Biochemist: The target is a YHS domain protein from Burkholderiales: MNLLRRQLSLALVATLTPLAASAAAPANVDARGVAIHGHDPVAYFAEGKAVPGKAEFSATAGTATYWFANEANQRRFMADPARYEPQYGGYCAYGVAQGHTPDIDPTAFRIVDGRLYLNLSHAVQKRWQADIPGFIDRANRNWASLKSR

The starting minibinder is: DEDEEEELVEKLIKIMRELIEKYGIDEKELKKFAKKLRKILREMRAKGSSSKEIREALRQELILAVFDLGPKLGKKPTPSFYEEFWRKLRKIQ

Predicted complex (target, then binder):
């Protein structure tokens, strides 16, 4: 077996590695793999509002890349990603409670018991806020199945 | 404007009807939804809400109504149900 054929075979096998992304993405990300429409997950806790991040300050957790407004927030996230990651892979908390995984509006957020919850819109969030404990309980039960899709 | 708002109500009702018919959902859900949309329209006009605010509220009511159908189907809806819903809604814009 000549060296050229061997190199081409190895390159072809390497380039044919299966797409690692499952049919059901475990995180809500755009085509670049960026979560929360590029908003800073730490800023929700630190500033109490939706703050756009910058691509130069980023970190990856699982299949999601997060952008941060500054290096300090980036470091805080990397020290404890589970603290700042949005619940339900960054999908709409109300949607997950109802059995599916819709997108979110980064400004429609709420922190409950130290965890970040996002919703599709402020109107959907208003419905969710009418029974936060009940919808969290339902979403927790649904999420195990939805995240494995 | 008021013509655009009425046209939107009819388009949103059409989407709900198509989903209800295709997926065998009880027709009472269509009547409930249509009544709710017209109530929202009347109340927001009475408050002097802008046409943009009204159209957004009407769209959000369809989204909520469709989300609420999931548990009422007796089992979780297939991905194609929600995919078809979003496809139909995007065509209105």
């Amino acid at each position: 077996m000549n060296l050229l054929r061997r190199q081409l075979s190895l390159a072809l096998v390497a380039t044919l590695t299966p797409l690692a992304a499952s049919a059901a993405a475990p995180a809500n990300v755009d085509a670049r793999g960026v979560a929360i429409h590029g908003h800073d997950p730490v800023a929700y806790f630190a500033e109490g509002k939706a703050v756009p991040g910058k691509a130069e300050f980023s970190a990856t957790a699982g299949t999601a890349t997060y952008w941060f407004a500054n290096e300090a927030n980036q470091r805080r996230f990397m020290a404890d990603p589970a603290r700042y990651e949005p619940q339900y892979g960054g999908y709409c908390a109300y949607g997950v409670a109802q059995g599916h995984t819709p997108d979110i509006d980064p400004t429609a957020f709420r922190i409950v018991d130290g965890r970040l919850y996002l919703n599709l819109s402020h109107a959907v969030q208003k419905r969710w806020q009418a029974d936060i404990p009940g919808f969290i309980d339902r979403a927790n039960r649904n999420w195990a199945s939805l995240k494995s899709r | 404007d008021e013509d655009e708002e009425e046209e939107l109500v009819e388009k949103l009702i059409k989407i709900m009807r198509e989903l209800i018919e295709k997926y065998g959902i009880d027709e009472k859900e269509l009547k409930k939804f249509a009544k709710k949309l017209r109530k929202i329209l009347r109340e927001m006009r009475a408050k002097g809400s802008s046409s943009k605010e009204i159209r957004e509220a009407l769209r959000q009511e369809l989204i909520l109504a469709v989300f609420d159908l999931g548990p009422k189907l007796g089992k979780k809806p297939t991905p194609s149900f929600y995919e078809e819903f979003w496809r139909k809604l995007r065509k209105i814009q």

Structural biologist: All structures and binding effects here are predictions from computer models of the interface, not measurements.

Biochemist: What does F67S do, in the binder's third helix?

Structural biologist: It is predicted to impair binding severely. F67 rests against the target's Y94, G95, H100, P102 and L120. Small, polar serine probably cannot cover that largely hydrophobic surface, and no reliable bound arrangement emerges.

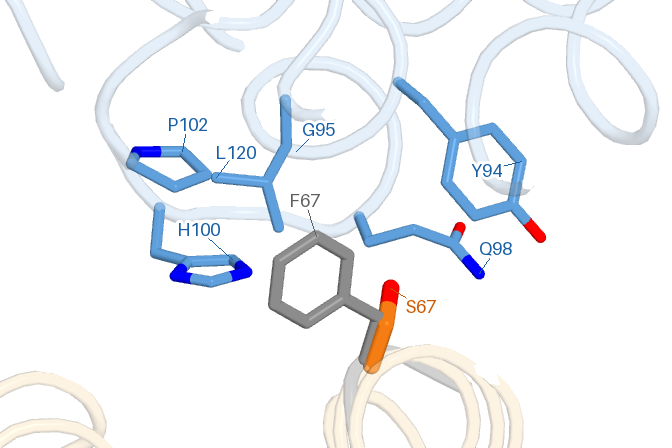
F67S on the parent's pose near target Y94, H100 and L120, with the old side chain gray, the new one orange and target residues blue. Here and below, any dashes link polar atoms that lie close in one sampled model; the text follows the consensus of the predictions, so the two can differ.

Biochemist: How about L64K/K76Y?

Structural biologist: That brings a large predicted loss. In helix 3, L64 touches target Y94, V124 and R127, while K76, in a loop, hydrogen-bonds to target N142. A lysine beside positively charged R127 may be unwelcome, but the variant's placement is uncertain and either swap could be responsible.

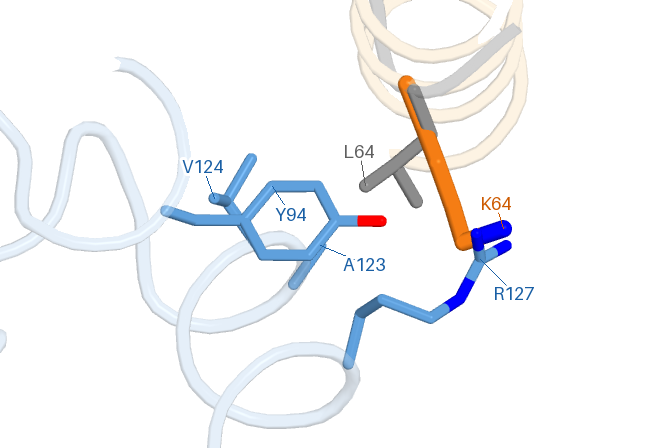
L64K on the parent's pose, with target Y94, V124 and R127.

Biochemist: And G70I/T78R/P79D?

Structural biologist: This variant outperforms in silico and becomes the parent sequence. In helix 4, P79 only grazes target R149, whereas D79 forms a salt bridge with it and a hydrogen bond to target H100. I70, in helix 3, and R78, in helix 4, merely brush the target. The binder's Y82 also reaches target P102, while F67 leaves H100. The charge pairing is a plausible explanation, though it is not isolated.

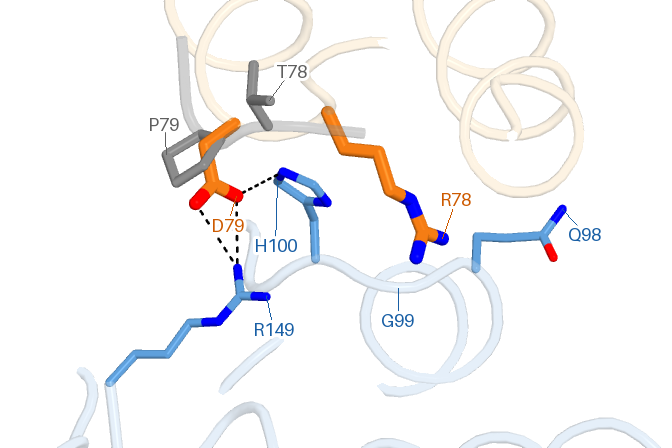
P79D and T78R, with target G99, H100 and R149.

Biochemist: What happens with I70G/D79P?

Structural biologist: Binding is predicted to weaken. Proline gives up both polar links to target H100 and R149, and glycine loses a light touch on H100. R78 is still present, so the earlier gain seems to depend on D79, I70 or both.

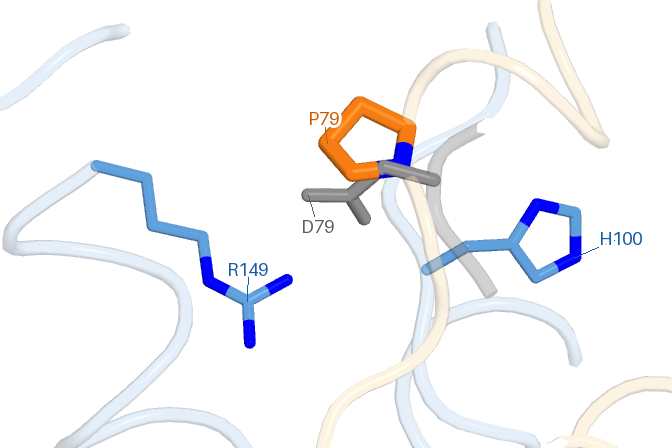
D79P, with target H100 and R149.

Biochemist: What about Q60N/I63T/L64M, all in helix 3?

Structural biologist: It underperforms badly in silico. In the parent sequence, Q60 hydrogen-bonds to target S121 and touches A123, I63 meets L120, and L64 lies against V124 and R127. Asparagine is shorter, threonine more polar and methionine more flexible. Any of these could loosen the fit, but there is no dependable model of the complex to show which.

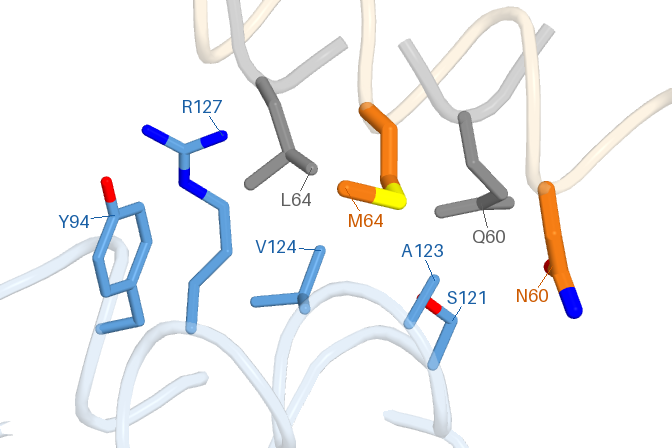
L64M and Q60N, with target S121, A123, V124 and R127.

Biochemist: How does F67Q/P71L/D79E fare?

Structural biologist: The predicted loss is large, with no settled binding position. Glutamine puts a polar group where F67 meets target Y94, P102 and L120. Leucine replaces the compact helix 3 proline against target Q98, and glutamate keeps D79's charge but lengthens its reach. Polarity at 67 is a suspect, given the serine result, though all three may contribute.

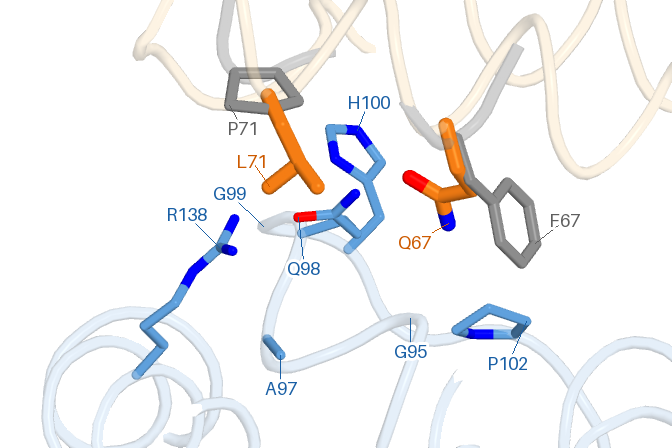
F67Q and P71L on the parent's pose, with target Q98, H100 and P102.

Biochemist: And D68E/D79S/Y82V?

Structural biologist: These are predicted to impair binding sharply. D68, in helix 3, hydrogen-bonds to target Y94 and Q98 and pairs with R127, a network that a longer acid might not fit. Serine removes the charge facing target R149, and valine shrinks the helix 4 side chain covering H100 and P102. These remain guesses, since the variant cannot be placed with confidence.

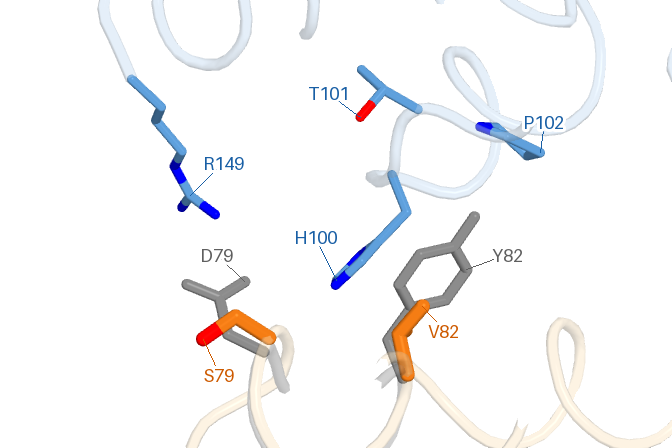
Y82V and D79S on the parent's pose, with target H100, P102 and R149.

Biochemist: What does R78F do?

Structural biologist: It causes a steep predicted loss. R78 only skims target G99 and H100, so the old contacts do not explain this, and the new ones are uncertain. Perhaps a rigid ring is hard to accommodate beside that target loop.

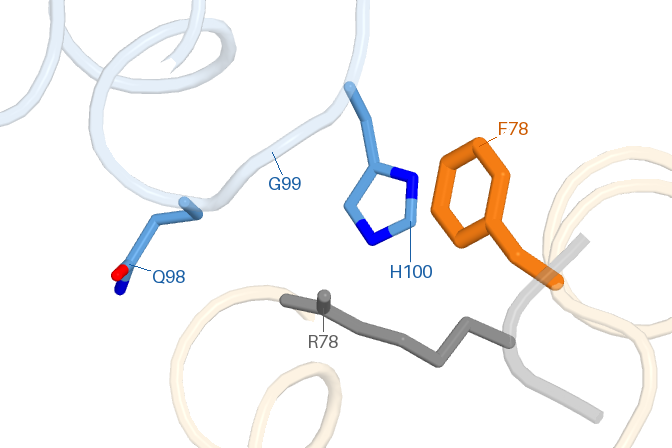
R78F, with target Q98, G99 and H100.

Biochemist: How about L64I/Y82M?

Structural biologist: The pair is predicted to improve binding and is carried into the parent sequence. I64 keeps leucine's contacts with target V124 and R127 and adds A123, so its branching may suit that helix surface. M82 stays on target H100 but lets go of P102, and the binder's D79 loses its hydrogen bond to H100. Neither swap can be credited alone.

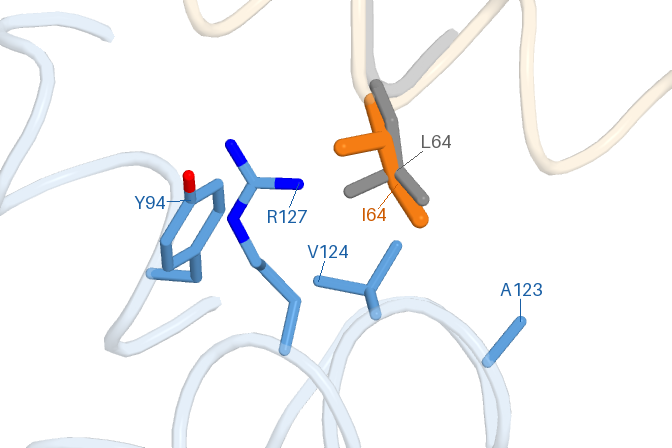
L64I, with target A123, V124 and R127.

Biochemist: What happens with I70N/P71L/R78Y?

Structural biologist: It falls far behind in silico, despite making new contacts. I70, now nestled against target Q98, G99 and H100, gives way to an asparagine that hydrogen-bonds to Q98. L71 reaches target F135, and Y78 lies along Q98 to H100, with a backbone hydrogen bond to H100. Meanwhile the binder's D68 loses its bond to Q98, and F67 shifts from target P102 toward Q98 and V124. The added contacts may come at the expense of a better fit.

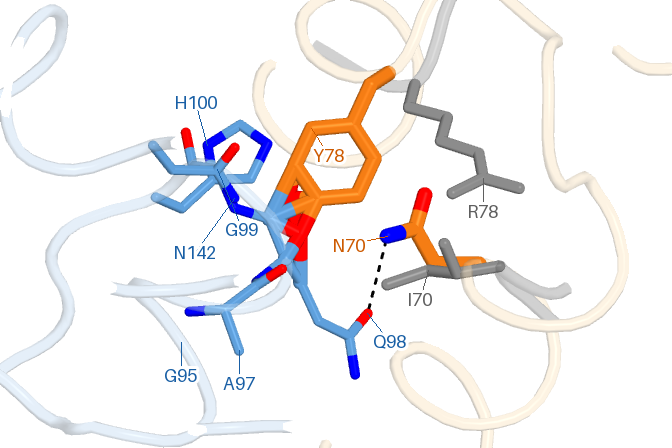
R78Y and I70N near target Q98, G99 and H100, with the parent laid onto the variant's pose.

Biochemist: And I70L/P71D/R78I?

Structural biologist: That gives a large predicted loss and no trustworthy pose. Leucine reshapes the contact with target Q98, G99 and H100, aspartate puts a charge where proline leans on Q98, and isoleucine places branched bulk near G99. Their separate effects are unresolved.

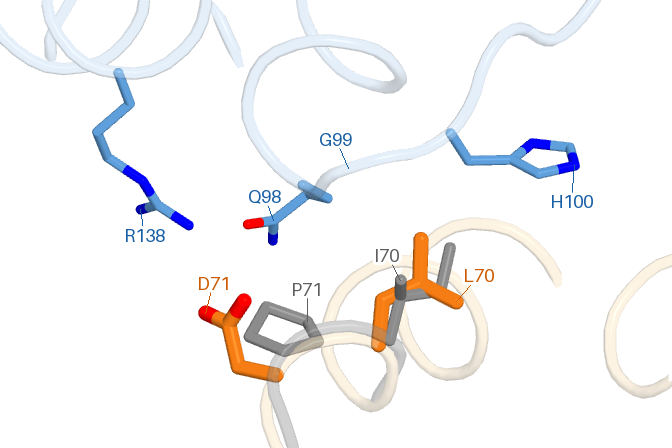
I70L and P71D on the parent's pose, with target Q98, G99 and H100.

Biochemist: What about R78A?

Structural biologist: Predicted binding is essentially unchanged, and the parent sequence keeps R78. Alanine drops the faint contacts with target Q98 and G99, while the binder's F67 regains H100. Arginine thus seems dispensable, which suggests that phenylalanine's penalty comes from what it adds.

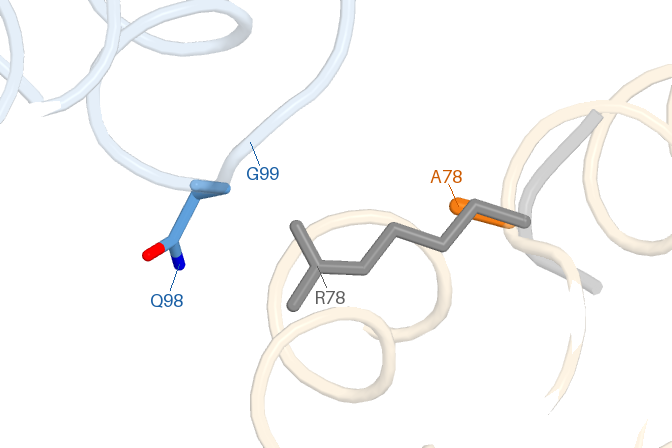
R78A, with target Q98 and G99.

Biochemist: How does F67L fare?

Structural biologist: It yields a predicted gain and joins the parent sequence. Leucine keeps target Y94 and picks up V124, giving up the ring's contacts with G95, P102 and L120. The binder's D79 recovers its hydrogen bond to target H100, while I70 moves off that residue. Unlike serine, leucine preserves substantial hydrophobic bulk, and it may let its neighbours settle better than the ring does.

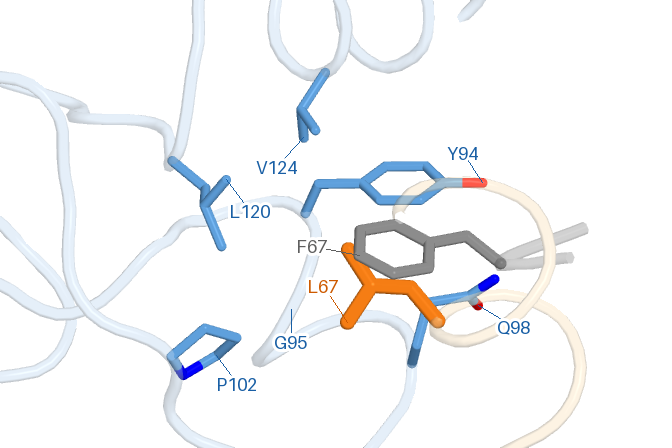
F67L, with target Y94, P102, L120 and V124.

Biochemist: And L67T/I70H?

Structural biologist: Binding is predicted to suffer greatly. Threonine is shorter and more polar than the leucine against target Y94 and V124, and histidine brings a polar ring to where I70 meets Q98 and G99. Both could erode the packing, though the bound geometry is unclear.

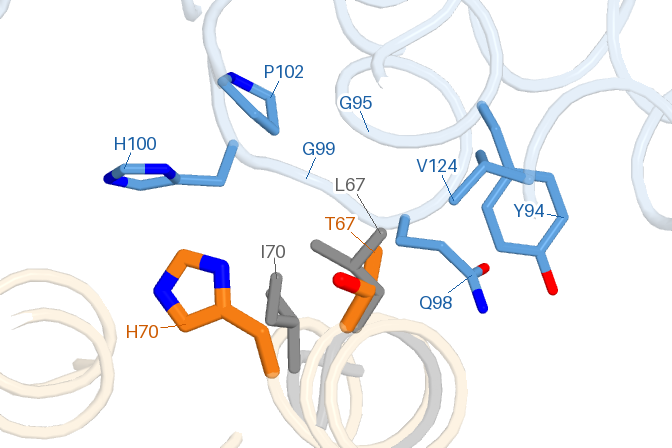
L67T and I70H on the parent's pose, with target Y94, Q98, G99 and V124.

Biochemist: What does Q60S/L67V do?

Structural biologist: It underperforms by a wide margin in silico, without a convincing pose. Serine may fall short of target S121 and A123, which Q60 reaches. Valine is hydrophobic but may be too short to span target Y94 and V124. Either could account for the loss.

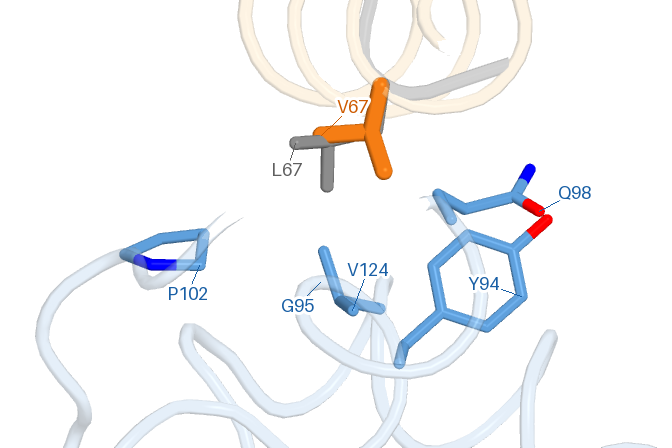
L67V on the parent's pose, with target Y94 and V124.

Biochemist: Which design comes out best overall?

Structural biologist: The one carrying L64I/F67L/G70I/T78R/P79D/Y82M. It has a confidently modelled interface and is predicted to bind far better than the starting design: DEDEEEELVEKLIKIMRELIEKYGIDEKELKKFAKKLRKILREMRAKGSSSKEIREALRQELIIAVLDLIPKLGKKPRDSFMEEFWRKLRKIQ

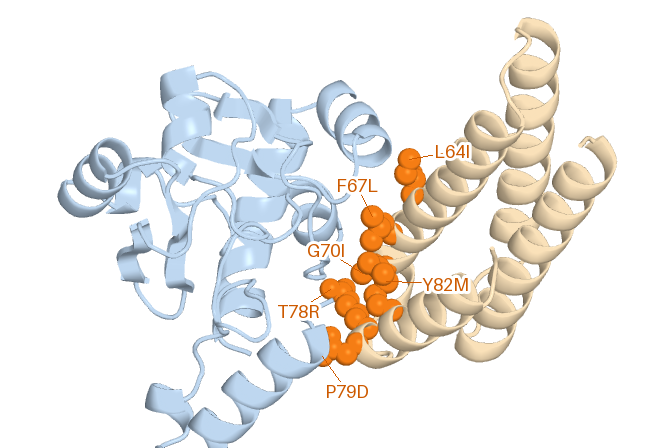
The whole final complex, with the target pale blue, the binder pale orange and side chains that differ from the start as orange spheres.

Biochemist: So what does this target want from a binder?

Structural biologist: The predictions favor a hydrophobic face on helix 3, with I63 on target L120, I64 on A123, V124 and R127, and L67 on Y94 and V124. The binder's I70 and P71 sit against target Q98, while M82 and W86 from helix 4 cover H100 and L120. Around these, they favor well-placed polar groups: Q60 for target S121, D68 for Y94, Q98 and R127, and D79 for H100 and R149. Binder R78 hydrogen-bonds to the backbone of target G99 in the final model, although alanine does about as well in an earlier parent sequence.

The clearest things to avoid are serine at binder position 67, where leucine leads phenylalanine, and phenylalanine at 78. Other short or polar residues at 67, shorter ones at 60, a positive charge at 64, and replacements for P71 or either aspartate also look risky, but that evidence comes only from combined swaps.